The surface of ribosome-binding factor A (from a Pseudomonadota bacterium) covered by this nanobody was made up of strand edges, the loops beside them and parts of the surrounding helices, with exposed hydrophobic side chains lying among polar ones. All complexes were modelled, so both the structures and the binding outcomes are predictions, not measurements.

Target sequence: MREFKRSERVGDMIHHEVSNILLFEINDPRVEMITVTGIKVSDDLRHANIYYSLIGDKKRWDDAKEGLSSSKGYIKRQLAKRLEMRYIPDVHFHEDRTMEKGERIDTILHKLDHSKNDG

Starting nanobody: QVQLQESGGGLVQAGGSLRLSCAASGGTISDFNMGWFRQAPGKEREFVAASSLRRRSTYYADSVRGRFTISRDNAKNTVYLEMNSLKPEDTAVYYCAAQPPVVYSISSPPGNDFWGQGTQVTVSS

Folding the sequences together gives this model.
Amino acid sequence: MREFKRSERVGDMIHHEVSNILLFEINDPRVEMITVTGIKVSDDLRHANIYYSLIGDKKRWDDAKEGLSSSKGYIKRQLAKRLEMRYIPDVHFHEDRTMEKGERIDTILHKLDHSKNDG
Amino acid sequence: QVQLQESGGGLVQAGGSLRLSCAASGGTISDFNMGWFRQAPGKEREFVAASSLRRRSTYYADSVRGRFTISRDNAKNTVYLEMNSLKPEDTAVYYCAAQPPVVYSISSPPGNDFWGQGTQVTVSS
């Protein structure tokens, strides 16, 4: 049974809420195709790294990047309301290209976790 | 787990038409963004077409726009790719793909995009 850190609980909540915001509340067509594929919240809870994927070409990926950038302020404000947290982590969006490369996103998240938590 | 099975590939002369099917099981296609990719020998897998979950918007690679059409039949739980005016450059293995827009469980395989096994399309000149 896996131990649940606070950063993992916060990450799960953010994953749920960001996915719902992107799916139902943002009418920017640039983010319509986005799937949130993973979340890594730093142990100090200051950074939320949100991984996203989509089915599309370079243009769709460029549009998604711009649309997420435009939506970031709204997403952070909604997270603050919904999570009832004193502090909301800084939100960073990262492309998840593992679909096209056959690499699993959980492998990538483990590499980042190891790097950040490197004892 | 969603499972995807492509069919409808084959050999066709340039200028001809084919319709590929992607039958889904273990999940409902209306819960997914759906798409088609292709891979020619010695080349990287490339995007062909996508159908969004939310608004059923369709998107196409420039090389196929106006010739290919992606569509869904929810009753049959199947996604189609109608390919017209086929060119030798369209020769490839075609793959169906599905991505859920929402993942609620941290234990879900988050990069577990669902792929079919592929179907060969060969366009002779």
């Amino acid at each position: 049974m896996r131990e649940f850190k606070r950063s993992e609980r916060v990450g799960d909540m953010i994953h749920h809420e960001v996915s719902n915001i992107l799916l139902f509340e943002i009418n920017d067509p640039r983010v319509e195709m986005i799937t949130v594929t993973g979340i890594k919240v730093s142990d100090d809870l200051r950074h939320a790294n949100i991984y996203y994927s989509l089915i599309g070409d370079k243009k769709r990926w460029d549009d998604a990047k711009e649309g997420l950038s435009s939506s970031k302020g709204y997403i952070k404000r909604q997270l603050a309301k919904r999570l009832e947290m004193r502090y909301i982590p800084d939100v960073h969006f990262h492309e998840d290209r593992t679909m096209e490369k056959g690499e699993r996103i959980d492998t990538i998240l483990h590499k980042l976790d190891h790097s950040k938590n490197d004892g | 787990q969603v499972q995807l099975q492509e069919s409808g590939g084959g050999l066709v002369q340039a200028g001809g038409s084919l319709r590929l099917s992607c039958a889904a099981s273990g999940g409902t296609i209306s819960d997914f963004n759906m798409g088609w990719f292709r891979q020619a020998p010695g080349k990287e897998r490339e995007f062909v077409a996508a159908s969004s979950l939310r608004r059923r918007s369709t998107y196409y690679a420039d090389s196929v726009r106006g010739r290919f059409t992606i569509s869904r039949d929810n009753a049959k739980n199947t996604v189609y790719l109608e390919m017209n005016s086929l060119k030798p450059e369209d020769t490839a293995v075609y793959y169906c793909a599905a991505q859920p827009p929402v993942v609620y469980s941290i234990s879900s395989p988050p990069g577990n995009d669902f792929w079919g096994q592929g179907t060969q399309v060969t366009v002779s000149s």

Residues were numbered sequentially along each chain, not by an antibody scheme. Every edit was in the binder, and each mutant was built on and compared with the template, the best design up to that point.

The first mutant combined R to M at position 54 (CDR2) with V to S at position 102 (CDR3). R54 had hydrogen-bonded to target N27 and the backbone of L23 and I26, and rested against L23; V102 had only grazed target S19. The predicted loss was large, and no reliable pose emerged. Methionine cannot replace arginine's side-chain hydrogen bonds, a plausible cause, although the other edit may have contributed.

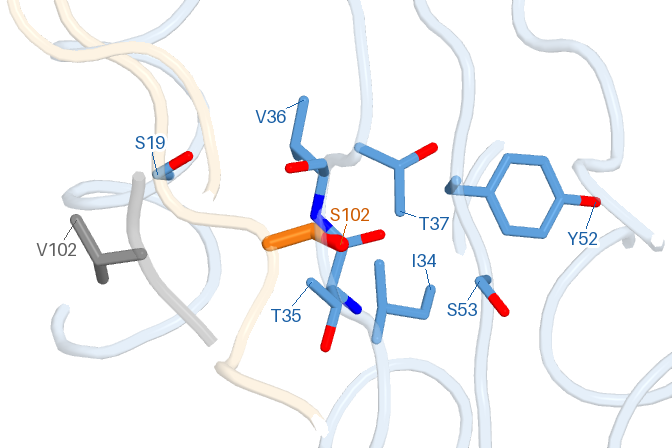
V to S at position 102, laid onto the template's pose near target S19 and T35, with the old side chain gray, the new one orange and target residues blue. In every panel, a dashed line is a polar contact in that particular model; a bond that most other predictions lack is treated as absent in the text.

The next edits were N to A at position 33 (CDR1) and P to D at position 110 (CDR3). N33 had lain against target M33 and hydrogen-bonded to its backbone, whereas P110 had no lasting contact. This mutant was a far poorer predicted binder and could not be placed with confidence. Alanine lacks the amide that made the bond, which may explain the result.

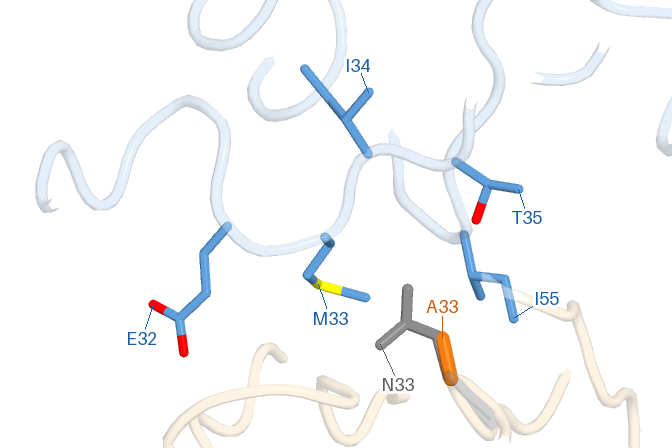
N to A at position 33, with target E32, M33 and I55.

N to L at position 33 was then paired with Y to S at position 59 (CDR2). Both original residues had touched target M33, and Y59 had also hydrogen-bonded to E32 and leaned on R60. By the model, the mutant was much less likely to bind, with no dependable pose. Leucine is close to asparagine in size but nonpolar, and serine has little of tyrosine's reach, so either edit could have weakened this patch.

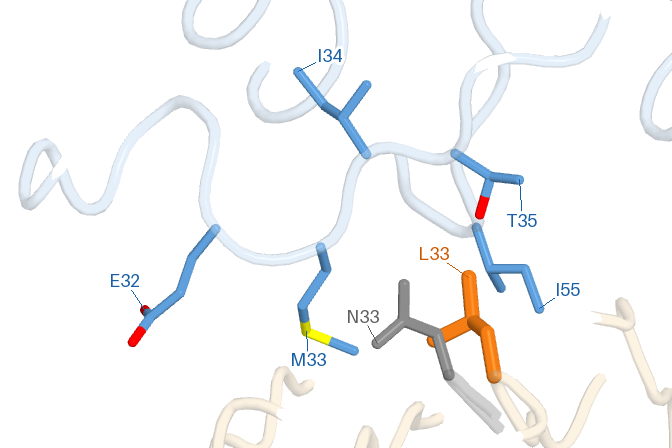
N to L at position 33, with target M33, I34 and T35.

Another mutant carried Y to G at position 59 and Y to D at position 104 (CDR3). Y59 had spanned target E32, M33 and R60, while Y104 had brushed D12 and H16. The pair was computed to be unfavorable, and the pose was uncertain. Glycine removed both ring and hydroxyl, and the new aspartate might have been repelled by target D12.

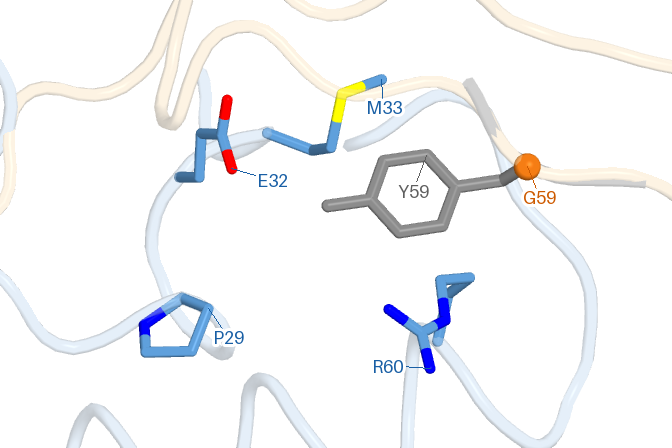
Y to G at position 59, laid onto the template's pose near target E32, M33 and R60.

S to R at position 52 came with Y to W at position 59. Both of these CDR2 residues had hydrogen-bonded to target E32 and touched M33. A large predicted loss followed, without a credible pose. Although arginine complements glutamate in charge, the bulkier side chains probably crowded a site that had been served by hydroxyl groups.

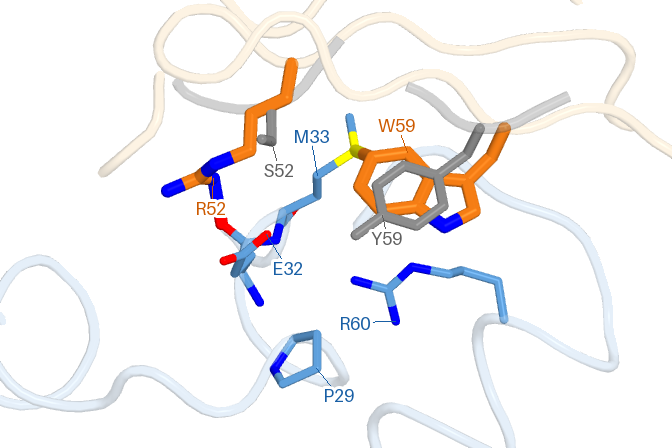
S to R at position 52 and Y to W at position 59, with target E32, M33 and R60.

L to I at position 53 (CDR2) was combined with P to F at position 100 (CDR3). L53 had made glancing contact with target L23, and the backbone of P100 had hydrogen-bonded to T35. The result was a poorer predicted binder. I53 packed against L23 and F100 kept the backbone bond. The pose moved, however, and the binder gained contacts from Q99 to target T35 and I106 to D12 while losing those from S52 to M33 and R55 to E32. Looser CDR2 packing may have outweighed the additions.

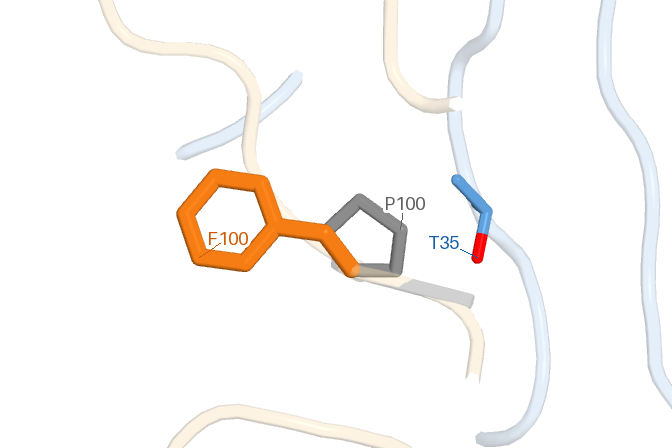
P to F at position 100, with target T35.

The following mutant had L to W at position 53 and A to G at position 98 (CDR3). L53 had scarcely reached target L23, and A98 had no persistent contact. This was a predicted gain, and the mutant became the template. W53 settled against L23 and G98 lightly touched target I55, though binder S52 no longer packed against M33. The broad indole may have covered the exposed leucine better than leucine or isoleucine had, but glycine could also have helped CDR3 settle.

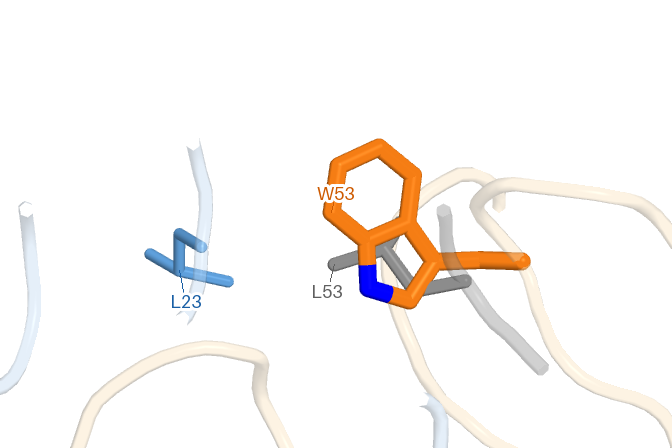
L to W at position 53, with target L23.

A to G at position 50 (CDR2) was tested with A to G at position 97 (CDR3). A50 had packed against target I55, and A97 had skimmed I55 and M99. The mutant was less likely to bind, by the model. G97 kept its faint contacts, but G50 left I55 and only grazed target M33. Even a methyl group may therefore have mattered in the hydrophobic cover over I55, though added backbone flexibility was another possible cost.

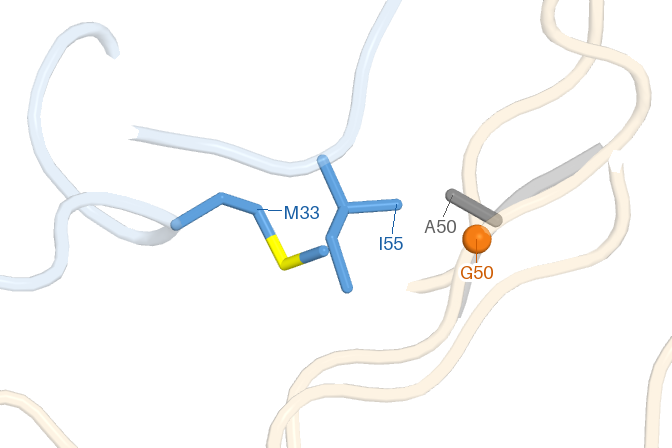
A to G at position 50, with target M33 and I55.

In CDR3, P to T at position 100 accompanied P to V at position 101. P100 had made the backbone bond to target T35, and P101 had rested on L23. Predicted binding was essentially unchanged, and the template was retained. In a shifted pose, T100 only brushed T35 while V101 maintained the packing on L23. Neither proline appeared indispensable.

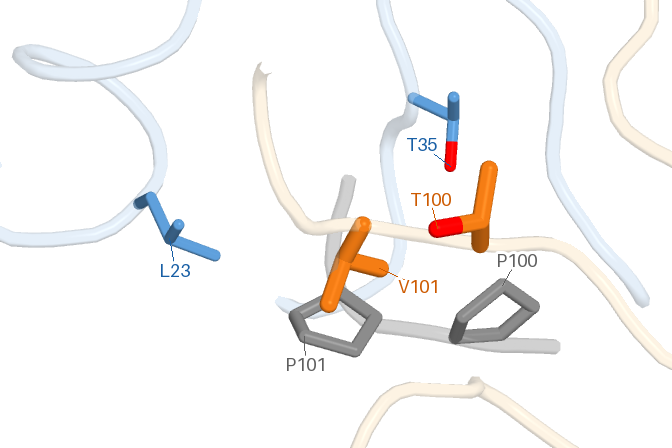
P to T at position 100 and P to V at position 101, with target L23 and T35.

G to R at position 35 (CDR1) was introduced with A to D at position 50. Both original residues had faced target I55, G35 touching it lightly and A50 more closely. The combination was computed to be strongly unfavorable, and no trustworthy pose was found. Larger, charged side chains presumably fitted badly against this hydrophobic residue.

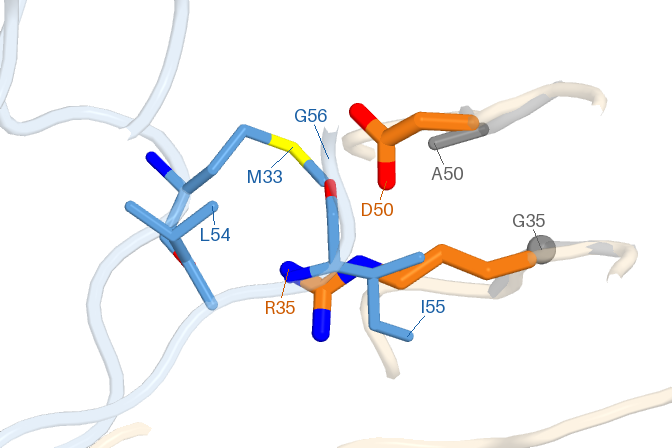
G to R at position 35 and A to D at position 50, laid onto the template's pose near target M33 and I55.

A further mutant joined Q to I at position 99 with P to A at position 101, both in CDR3. Q99 had hydrogen-bonded to target S53 and touched L54, I55 and M99; P101 had lain on L23. It was a better predicted binder and became the template, carrying W53 and G98 with it. The pose shifted, with I99 packing against target T35 and I55, A101 grazing L23, I34 and T35, and binder S52 regaining M33. A branched hydrocarbon may have suited the surface around I55 better than an amide, even at the price of a hydrogen bond, but the edits were not tested separately.

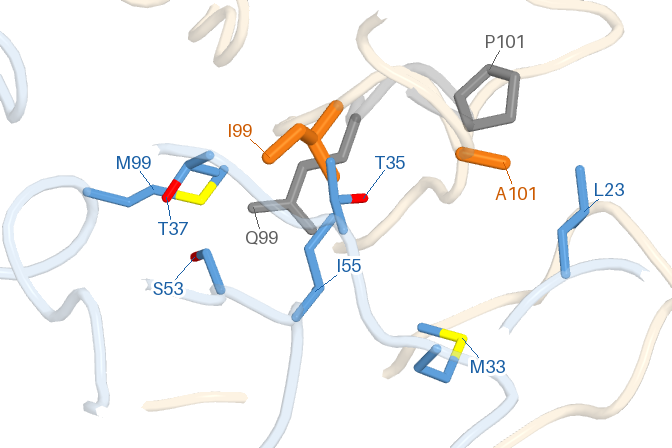
Q to I at position 99 and P to A at position 101, with target L23, T35, S53 and I55.

N to W at position 33 was next combined with V to A at position 102. N33 still bonded to the backbone of target M33, and V102 now packed against L23. The mutant was a far poorer predicted binder, with no well-defined pose. Tryptophan was probably too large for the asparagine's place, and alanine would have covered less of L23.

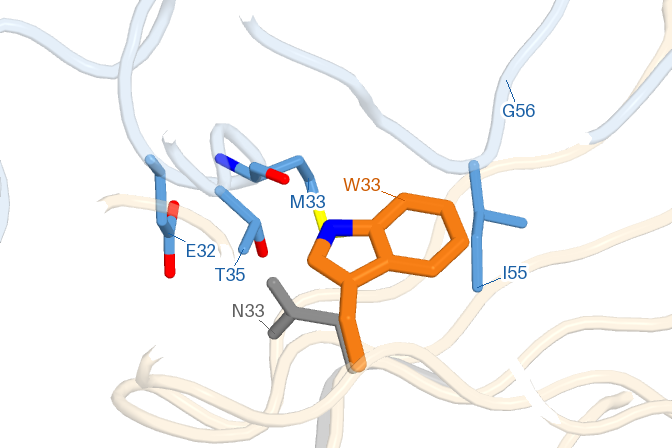
N to W at position 33, laid onto the template's pose near target M33, T35 and I55.

Within CDR1, D to N at position 31 was paired with N to Q at position 33. D31 had made no steady contact, while N33 had both packed against and bonded to target M33. The model gave a large predicted loss. N31 remained unengaged, whereas Q33 kept the M33 contacts, touched target L54 and I55, and bonded to the I55 backbone. Binder I99 also gained packing, but S52 lost its packing on target E32 and R55 lost its bonds to N27 and E32. The longer amide may have eased CDR2 away from the target.

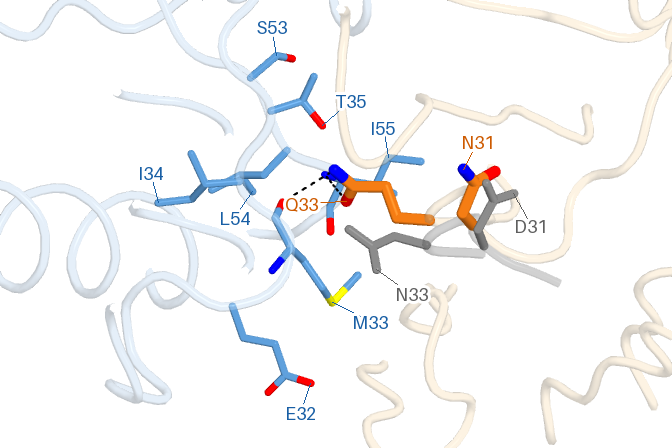
D to N at position 31 and N to Q at position 33, with target E32, M33, L54 and I55.

N to Q at position 33 was also tested with T to E at position 58 (CDR2). Unlike N33, with its bond to target M33, T58 had no regular partner. This pair was computed to be unfavorable. Q33 held the bond and reached target I55, and E58 stayed unengaged. Binder I99 gained target L54, but R55 and Y59 lost their bonds to E32 and I106 left I39, again suggesting that the extra length disturbed neighboring contacts.

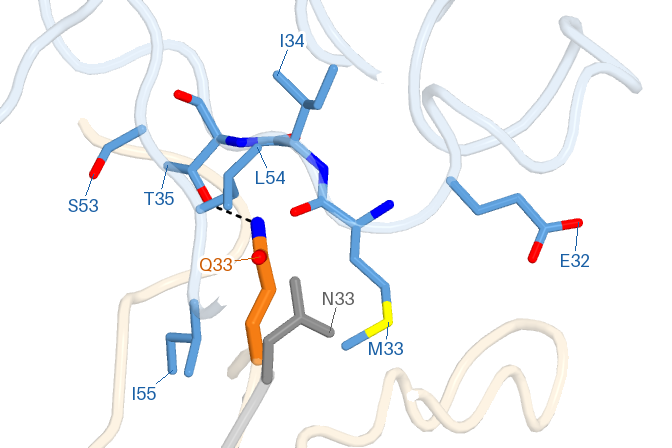
N to Q at position 33, with target E32, M33 and I55.

Another pairing put N to Q at position 33 with P to A at position 100, replacing residues that had bonded to target M33 and T35, respectively. The model rated it less likely to bind. Both bonds survived, Q33 added one to the backbone of target I55, and binder W53 and I99 gained packing. Yet I106 left target I39, and the R55 backbone bond to E32 disappeared, as in the other glutamine mutants. That shared loss pointed to Q33, although it was never tested alone.

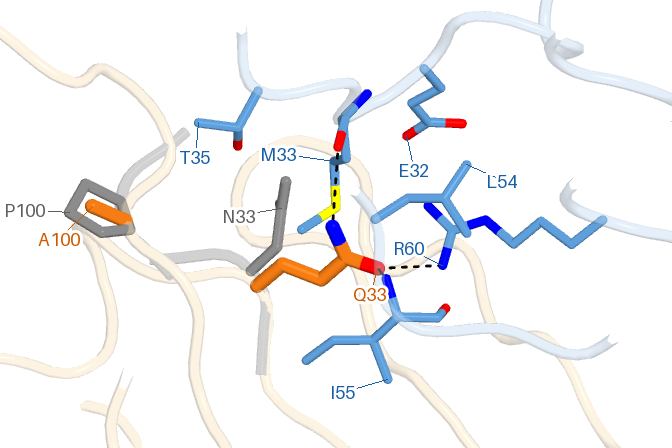
N to Q at position 33 and P to A at position 100, with target M33, T35 and I55.

Y to R at position 59 was combined with G to E at position 111 (CDR3). Y59 had engaged target E32, M33 and R60, and G111 had grazed R104. The outcome was a predicted loss. R59 bonded to the backbone of target P29 instead of to E32 and lay against the like-charged R60, while E111 made only slight contact with R104. Binder F114 gained target M99, but S52 lost E32 and R55 lost its bond to N27. Charge repulsion and a depleted network around E32 were the likely causes.

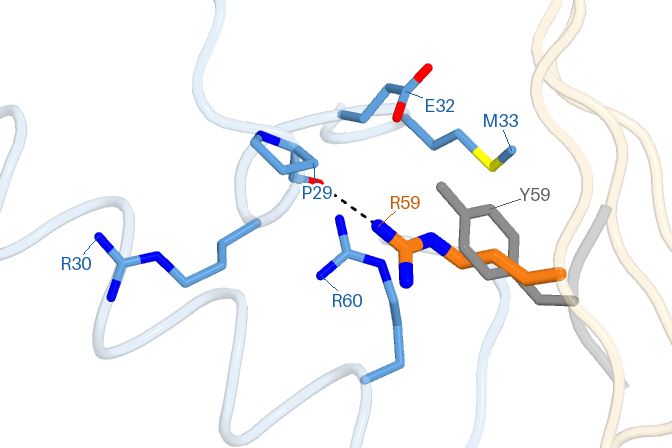
Y to R at position 59, with target P29, E32 and R60.

The best design overall carried L to W at position 53, A to G at position 98, Q to I at position 99 and P to A at position 101. It was a far better predicted binder than the starting nanobody, and its modelled interface was moderately confident.

Final nanobody: QVQLQESGGGLVQAGGSLRLSCAASGGTISDFNMGWFRQAPGKEREFVAASSWRRRSTYYADSVRGRFTISRDNAKNTVYLEMNSLKPEDTAVYYCAGIPAVVYSISSPPGNDFWGQGTQVTVSS

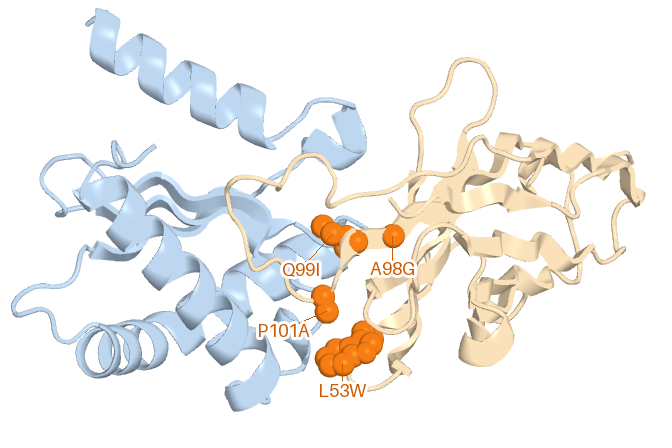
The whole final complex, with the target pale blue, the binder pale orange and the side chains that differ from the start as orange spheres.

The predictions favored a precise polar fit around target E32 and M33, flanked by hydrophobic cover. Binder N33 supplied a short amide for the M33 backbone, the hydroxyls of S52, S57 and Y59 bonded to E32, and R54 and R55 reached the L23 backbone and N27, respectively. Target I55 was best served by nonpolar side chains (binder F37, F47, A50 and I99), and target L23 by W53 and V102. Farther out, binder I106 met target H15 and I39, and W115 met target M99, while positions 100 and 101 tolerated some variation.

Because edits came in pairs, the preferences at single positions remained inferences. The predictions argued against replacing binder N33 or Y59, adding bulk at position 52, removing the polar group of R54, stripping the methyl from A50, and placing charge against target I55 or a positive group beside target R60. Extra contacts were not favored when they came at the expense of the network around target E32.